Q: The target is an HTH arsR-type domain-containing protein from Bacillaceae: MVNLYKLLADPTRKKILSLTAKREYTQKELVSSFDMSQPGIKKHIDMLIDEKLLLIRREGKYNYYRLNQSLFEKEAIQAKKEINHILKSKLDRLNDFLEEE

The starting binder is a nanobody: QVQLQESGGGLVQPGGSLRLSCAASGSISDLYTVGWYRQAPGKQREPVAISRVSGRITYAEPVKGRFTISRDNAQNKVYLQMNSLKPEDTAVYYCWLYDNWTGKESWGQGTQVTVSS

Predicted structure:
Amino acid sequence: MVNLYKLLADPTRKKILSLTAKREYTQKELVSSFDMSQPGIKKHIDMLIDEKLLLIRREGKYNYYRLNQSLFEKEAIQAKKEINHILKSKLDRLNDFLEEE
Amino acid sequence: QVQLQESGGGLVQPGGSLRLSCAASGSISDLYTVGWYRQAPGKQREPVAISRVSGRITYAEPVKGRFTISRDNAQNKVYLQMNSLKPEDTAVYYCWLYDNWTGKESWGQGTQVTVSS
């Protein structure tokens, strides 16, 4: 299972996902969007591809990247469920405390 | 959709070796993630070795140092070299391919590996 929280904790990876959600980007376009070396951006791109959050295709000598929207939405729904479960459990414990009188 | 066919399974004594081969019906480029999964009786299918687009390879802990995944994109083949085999390695081994553009998976039919004295 993809750990969306860990991947989104990094501002660079967050920006890559945000950009590629809007359209396909080449590696050159992604690198030019950051104050970071090309190997540094490549490392983040590779992490996102390895976790299946970023899709890649090749046309000629260029690689193109886009968000894996269906997987991202699936993982976001799962994260929402986990957060809601935590909040419900916390609310239940508060209710129990208030009723102990 | 790429079709996958495994071969090289069989019966082997503990400590023995096998080399699994997976033939793909279409071109597999360096943009595909490839791997091997296995399923022992009564257990869920689990990853064994995954070779990613980045060049990063991940092995399941029980097989580290004993198994080696490799790929030959020119021949459209993926291999799993299995050394120092143990009875707990007994399973059906599946070739797996992930298309990093479509997000779709392809699975082989599986090949049985049995490690028994």

Where do they meet?

A: Numbering runs sequentially along each chain, without an antibody scheme. In the binder's CDR1, D30 forms a salt bridge with target R58, and L31 lies against the target strand at I56, R57 and R58. CDR2 faces a target helix, with binder R52 against D50, V53 against I49, S54 touching D46 and hydrogen bonding to D50, and R56 salt-bridged to D50. In CDR3, Y98 rests on target K52, N100 shares a backbone hydrogen bond with target I56, and W101 covers target E24, L55, I56, R57 and R66.

All contacts and outcomes here are computed from predicted structures scored at the interface, not measured.

Q: What do R52P and Y98W do together?

A: The mutant is inferior to the start by the score. Where the original residues touch target D50 and K52, there are no new contacts to compare, because the binder cannot be reliably placed. Proline might distort CDR2, or tryptophan might fit poorly, but the two effects cannot be separated.

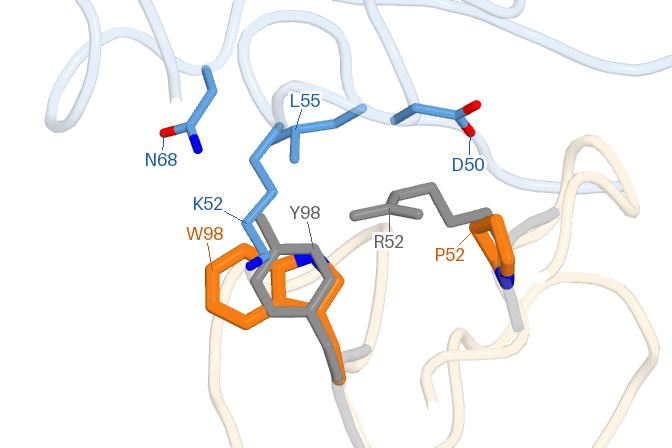
R52P and Y98W near target D50, K52, L55 and N68, with old side chains gray, new ones orange and target residues blue. Each close-up shows one of several predicted models, with close polar atoms joined by dashes; the text goes by what most predictions agree on, which may be fewer bonds.

Q: And Y98S alone?

A: It is superior by the score and becomes the current lead. Serine only grazes target K52, where tyrosine leans on it. Binder N100 gains contact with target L55 and now bonds to the backbone of target I56 through its side chain. Removing the ring may let CDR3 settle more comfortably.

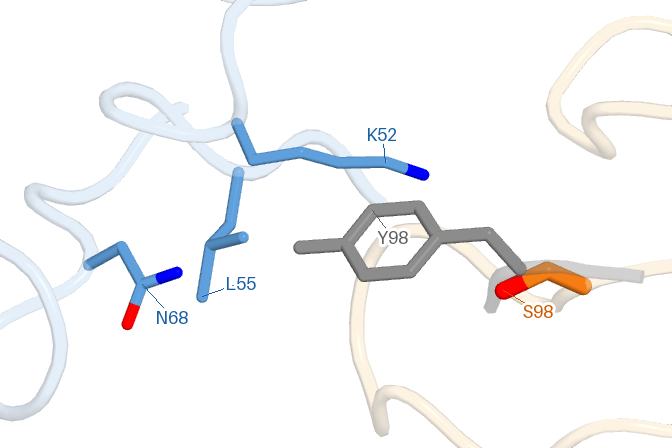
Y98S with target K52, L55 and N68.

Q: What if R56S is added?

A: That is inferior to the current lead by the score. The salt bridge to target D50 gives way to faint contact with D46. Binder R52 takes over the bridge and S54 shifts its hydrogen bond to target D46, while V53 leaves target I49. The new arrangement apparently falls short of the old.

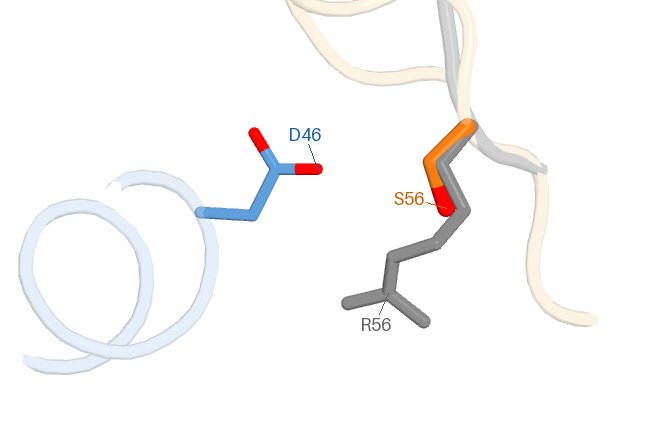
R56S near target D46, with the old binder laid onto the new pose.

Q: How does D30G fare?

A: By the score it is far inferior. Glycine cannot form the salt bridge with target R58, and no dependable complex emerges. Both the missing charge and a looser CDR1 could contribute.

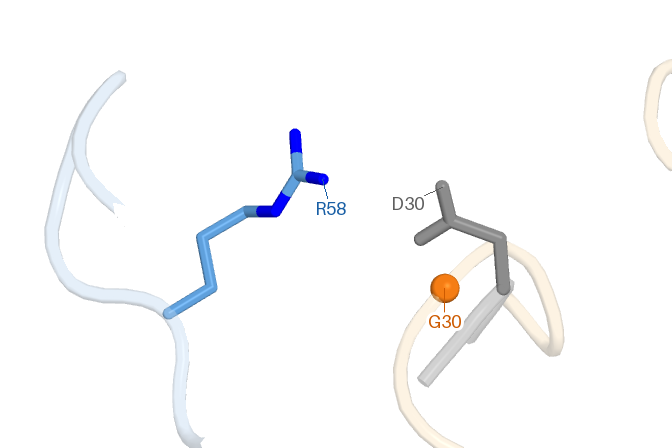
D30G beside target R58.

Q: What about L31E, next door?

A: This mutant is also far inferior, and its position on the target is uncertain. Leucine lies across target I56, R57 and R58. An acid might seem suited to two arginines, but this spot probably depends on nonpolar contact with the isoleucine and the arginines' carbon stems.

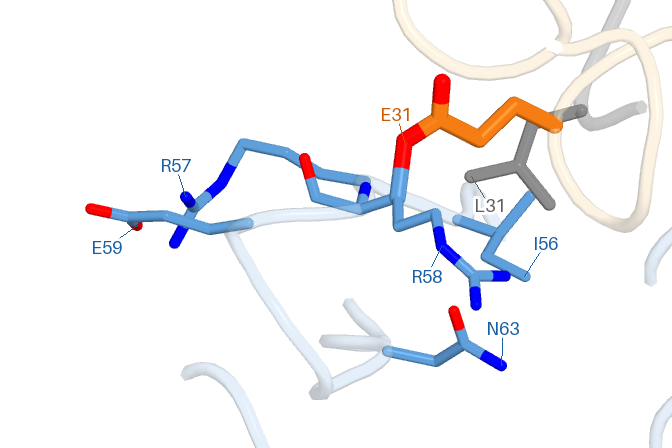
L31E with target I56, R57, R58, E59 and N63.

Q: And D30H combined with W101F?

A: The score rates the pair far inferior. One mutation removes the acid facing target R58, and the other shrinks the ring spanning target E24, L55, I56, R57 and R66. With no trustworthy placement and two changes at once, neither can be singled out.

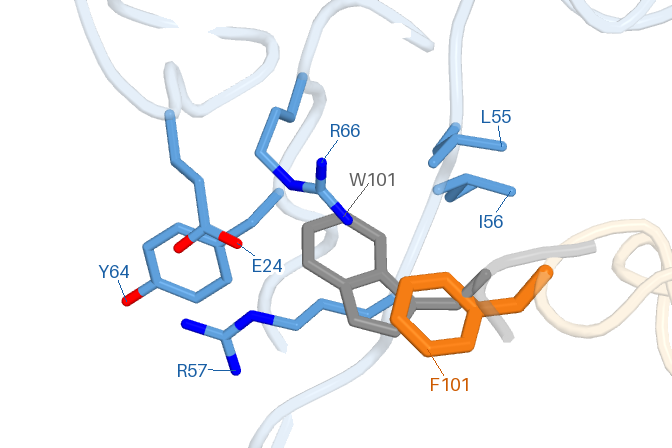
W101F among target E24, L55, I56, R57, Y64 and R66.

Q: What does S29D do?

A: It is inferior, so the current lead still carries only Y98S. Serine has no consistent target contact, and aspartate merely brushes target R58 without forming a salt bridge. The contacts do not explain the decline.

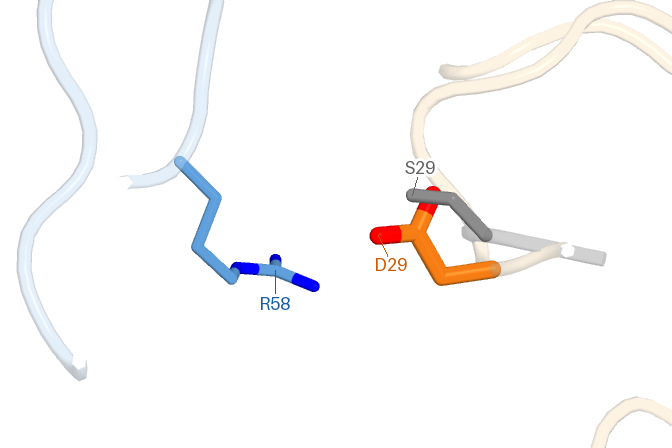
S29D near target R58.

Q: How about R56L with G103L?

A: This mutant is superior by the score, and both mutations carry forward. G103 makes no lasting contact, whereas L103 lies against target K52 and L55. L56 gives up the bridge to target D50 and only skims K43 and D46, but binder R52 picks that bridge up. Binder S54 trades its packing on target D46 for K42 and loses its bond to D50, and V53 leaves target I49. The added nonpolar contact at 103 is a plausible benefit, though no mutant isolates it.

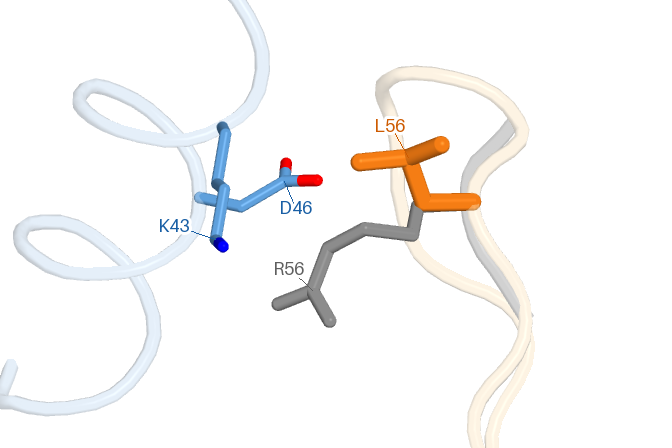
R56L near target K43 and D46, with the old binder laid onto the new pose.

Q: What happens with S54A?

A: The result is far inferior by the score. In the current lead, serine touches target K42 and hydrogen bonds to D46. Alanine, lacking the hydroxyl, rests on D46, and the binder backbone at 53 and 54 bonds to target D50. Binder D30 gains a salt bridge with target K42, but R52 loses both target D46 and D50. The hydroxyl may therefore help position the whole loop.

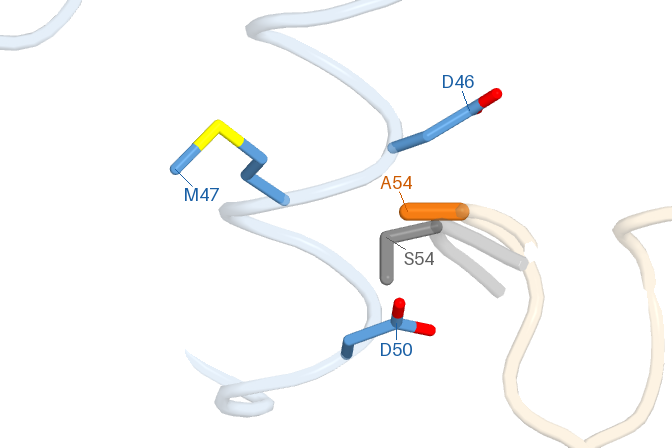
S54A with target D46, M47 and D50, with the old binder laid onto the new pose.

Q: Back at position 98, what about S98R?

A: It is superior and joins the current lead. Serine by now has no regular target contact, while arginine hydrogen bonds to the backbone of target I49 and lies along K52. Those gains seem to outweigh having two positive charges close together. A long, flexible side chain may fit here in a way that a rigid ring cannot.

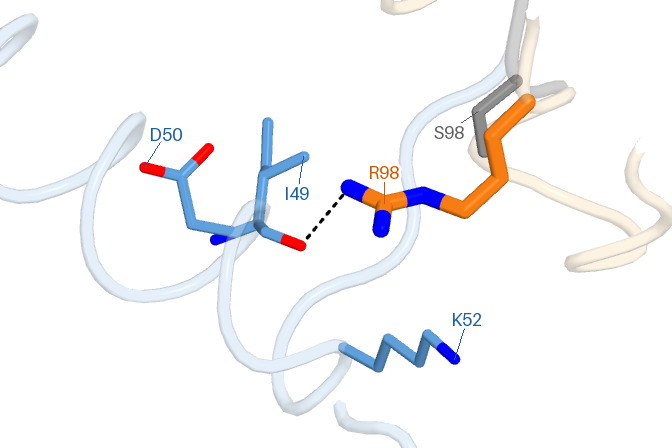
S98R with target I49, D50 and K52.

Q: And L56S?

A: By the score this mutant is superior, making it the current lead. Both residues barely reach target D46, so the contacts offer no explanation. A small polar group may suit the edge of an acidic patch better than leucine does. Serine's earlier loss is against a salt-bridging arginine in a different background, so the two results are compatible.

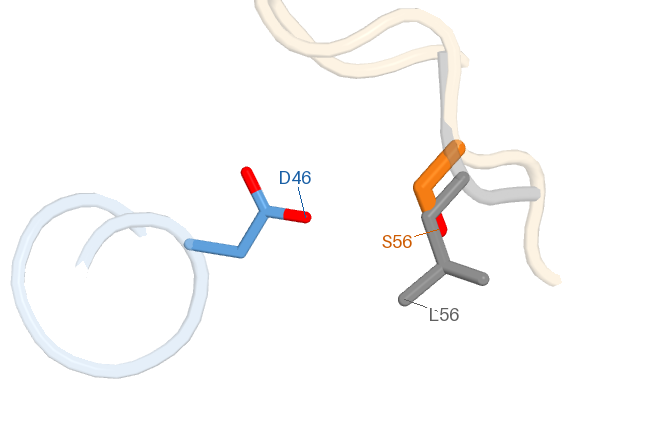
L56S beside target D46.

Q: How does S56V compare?

A: Valine is inferior by the score, and serine stays. Contact with target D46 remains marginal. As with leucine, the cost may come from a nonpolar side chain having little to bury itself against.

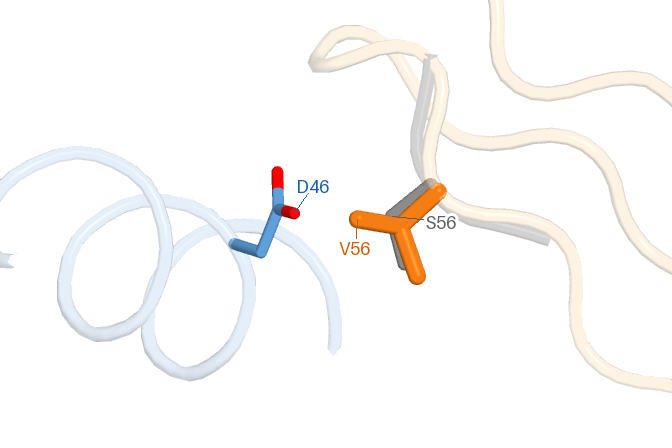
S56V beside target D46.

Q: What does L31R give?

A: A far inferior mutant. Arginine keeps leucine's contacts with target I56 and R57 but loses R58, and the current lead's salt bridge from binder E105 to target K52 disappears. New CDR2 contacts with target K42, D46 and I49 do not compensate. Since both charges fare badly at 31, leucine's nonpolar character and shape are probably what matter.

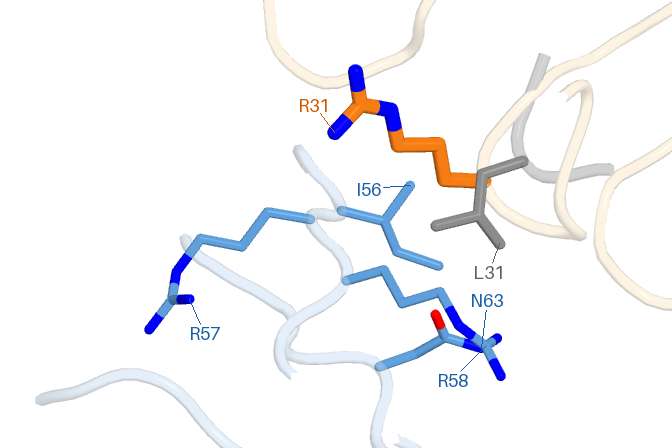
L31R with target I56, R57, R58 and N63.

Q: What about D30Y?

A: The score places it as inferior to the current lead. Tyrosine lies against target R58 and hydrogen bonds to both R58 and N63, but the salt bridge is gone. Charge pairing appears to be worth more here than these neutral contacts, in keeping with the glycine and histidine mutants.

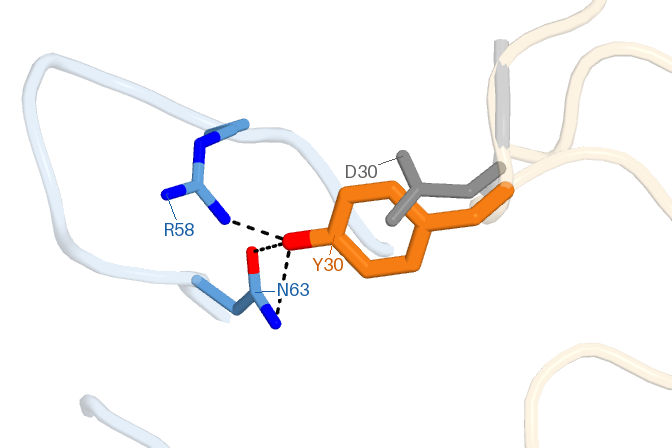
D30Y with target R58 and N63.

Q: And V53A together with N100V?

A: That combination is far inferior. In the current lead, V53 only brushes target I56, while N100 sits against target I49 and pairs backbones with I56. The mutant has no reliably predicted position. A branched valine at 100 could disturb the backbone pairing, but a role for V53A cannot be excluded.

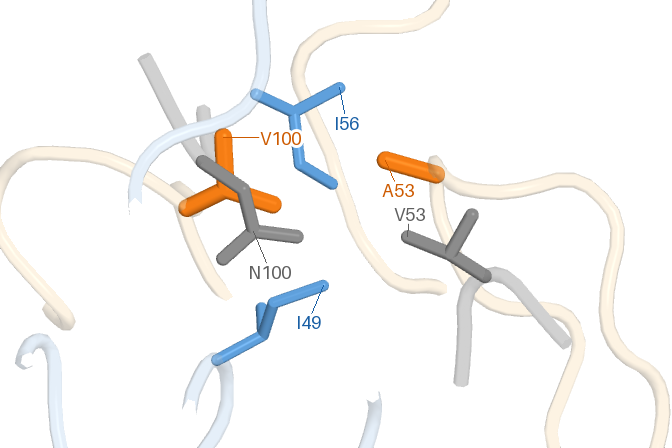
V53A and N100V near target I49 and I56.

Q: How does W101R do?

A: It is far inferior by the score. Tryptophan covers target L55, I56, R57 and R66, whereas arginine keeps just a glancing contact with I56. Binder V53 and N100 gain contact with target I56, but L31 loses target R57 and N100 loses target I49. The patch probably needs the broad ring, and its arginines may repel another positive charge.

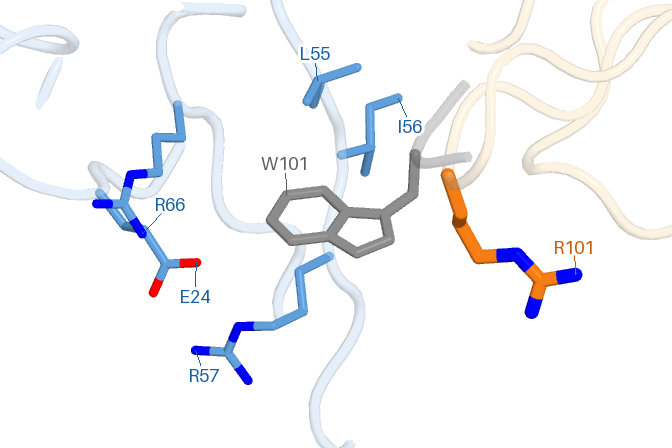
W101R among target E24, L55, I56, R57 and R66.

Q: Which design is best overall?

A: The one carrying R56S, Y98R and G103L relative to the start. It is far superior to the start by the score, and its interface is predicted with confidence. Its sequence is: QVQLQESGGGLVQPGGSLRLSCAASGSISDLYTVGWYRQAPGKQREPVAISRVSGSITYAEPVKGRFTISRDNAQNKVYLQMNSLKPEDTAVYYCWLRDNWTLKESWGQGTQVTVSS

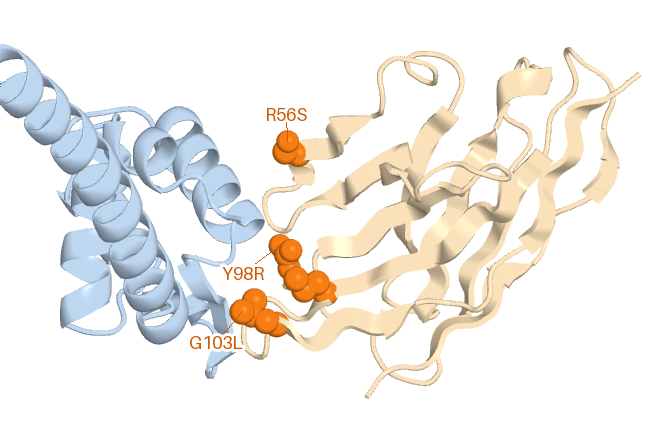
The whole final complex, with the target pale blue, the binder pale orange and side chains that differ from the start as orange spheres.

Q: So what does this target want from a binder?

A: Along the target strand from L55 to R58, the predictions favor nonpolar cover beside a charge pair: leucine at binder position 31, tryptophan at 101, and aspartate at 30 facing target R58. Binder N100 adds a backbone hydrogen bond to target I56.

At the acidic helix they favor polar partners, with binder R52 bridging to target D50 and the S54 hydroxyl bonding to target D46. Once R52 holds that bridge, serine suits position 56 better than leucine or valine. Around target K52, the favored design has arginine at 98 reaching the target I49 backbone, leucine at 103 against target K52 and L55, and E105 supplying a salt bridge.

The predictions argue against a charge of either sign at 31, arginine at 101, an extra acid at 29, and removing the acid at 30 or the hydroxyl at 54. At 30 and 54, even replacements that make new contacts are predicted to fall short.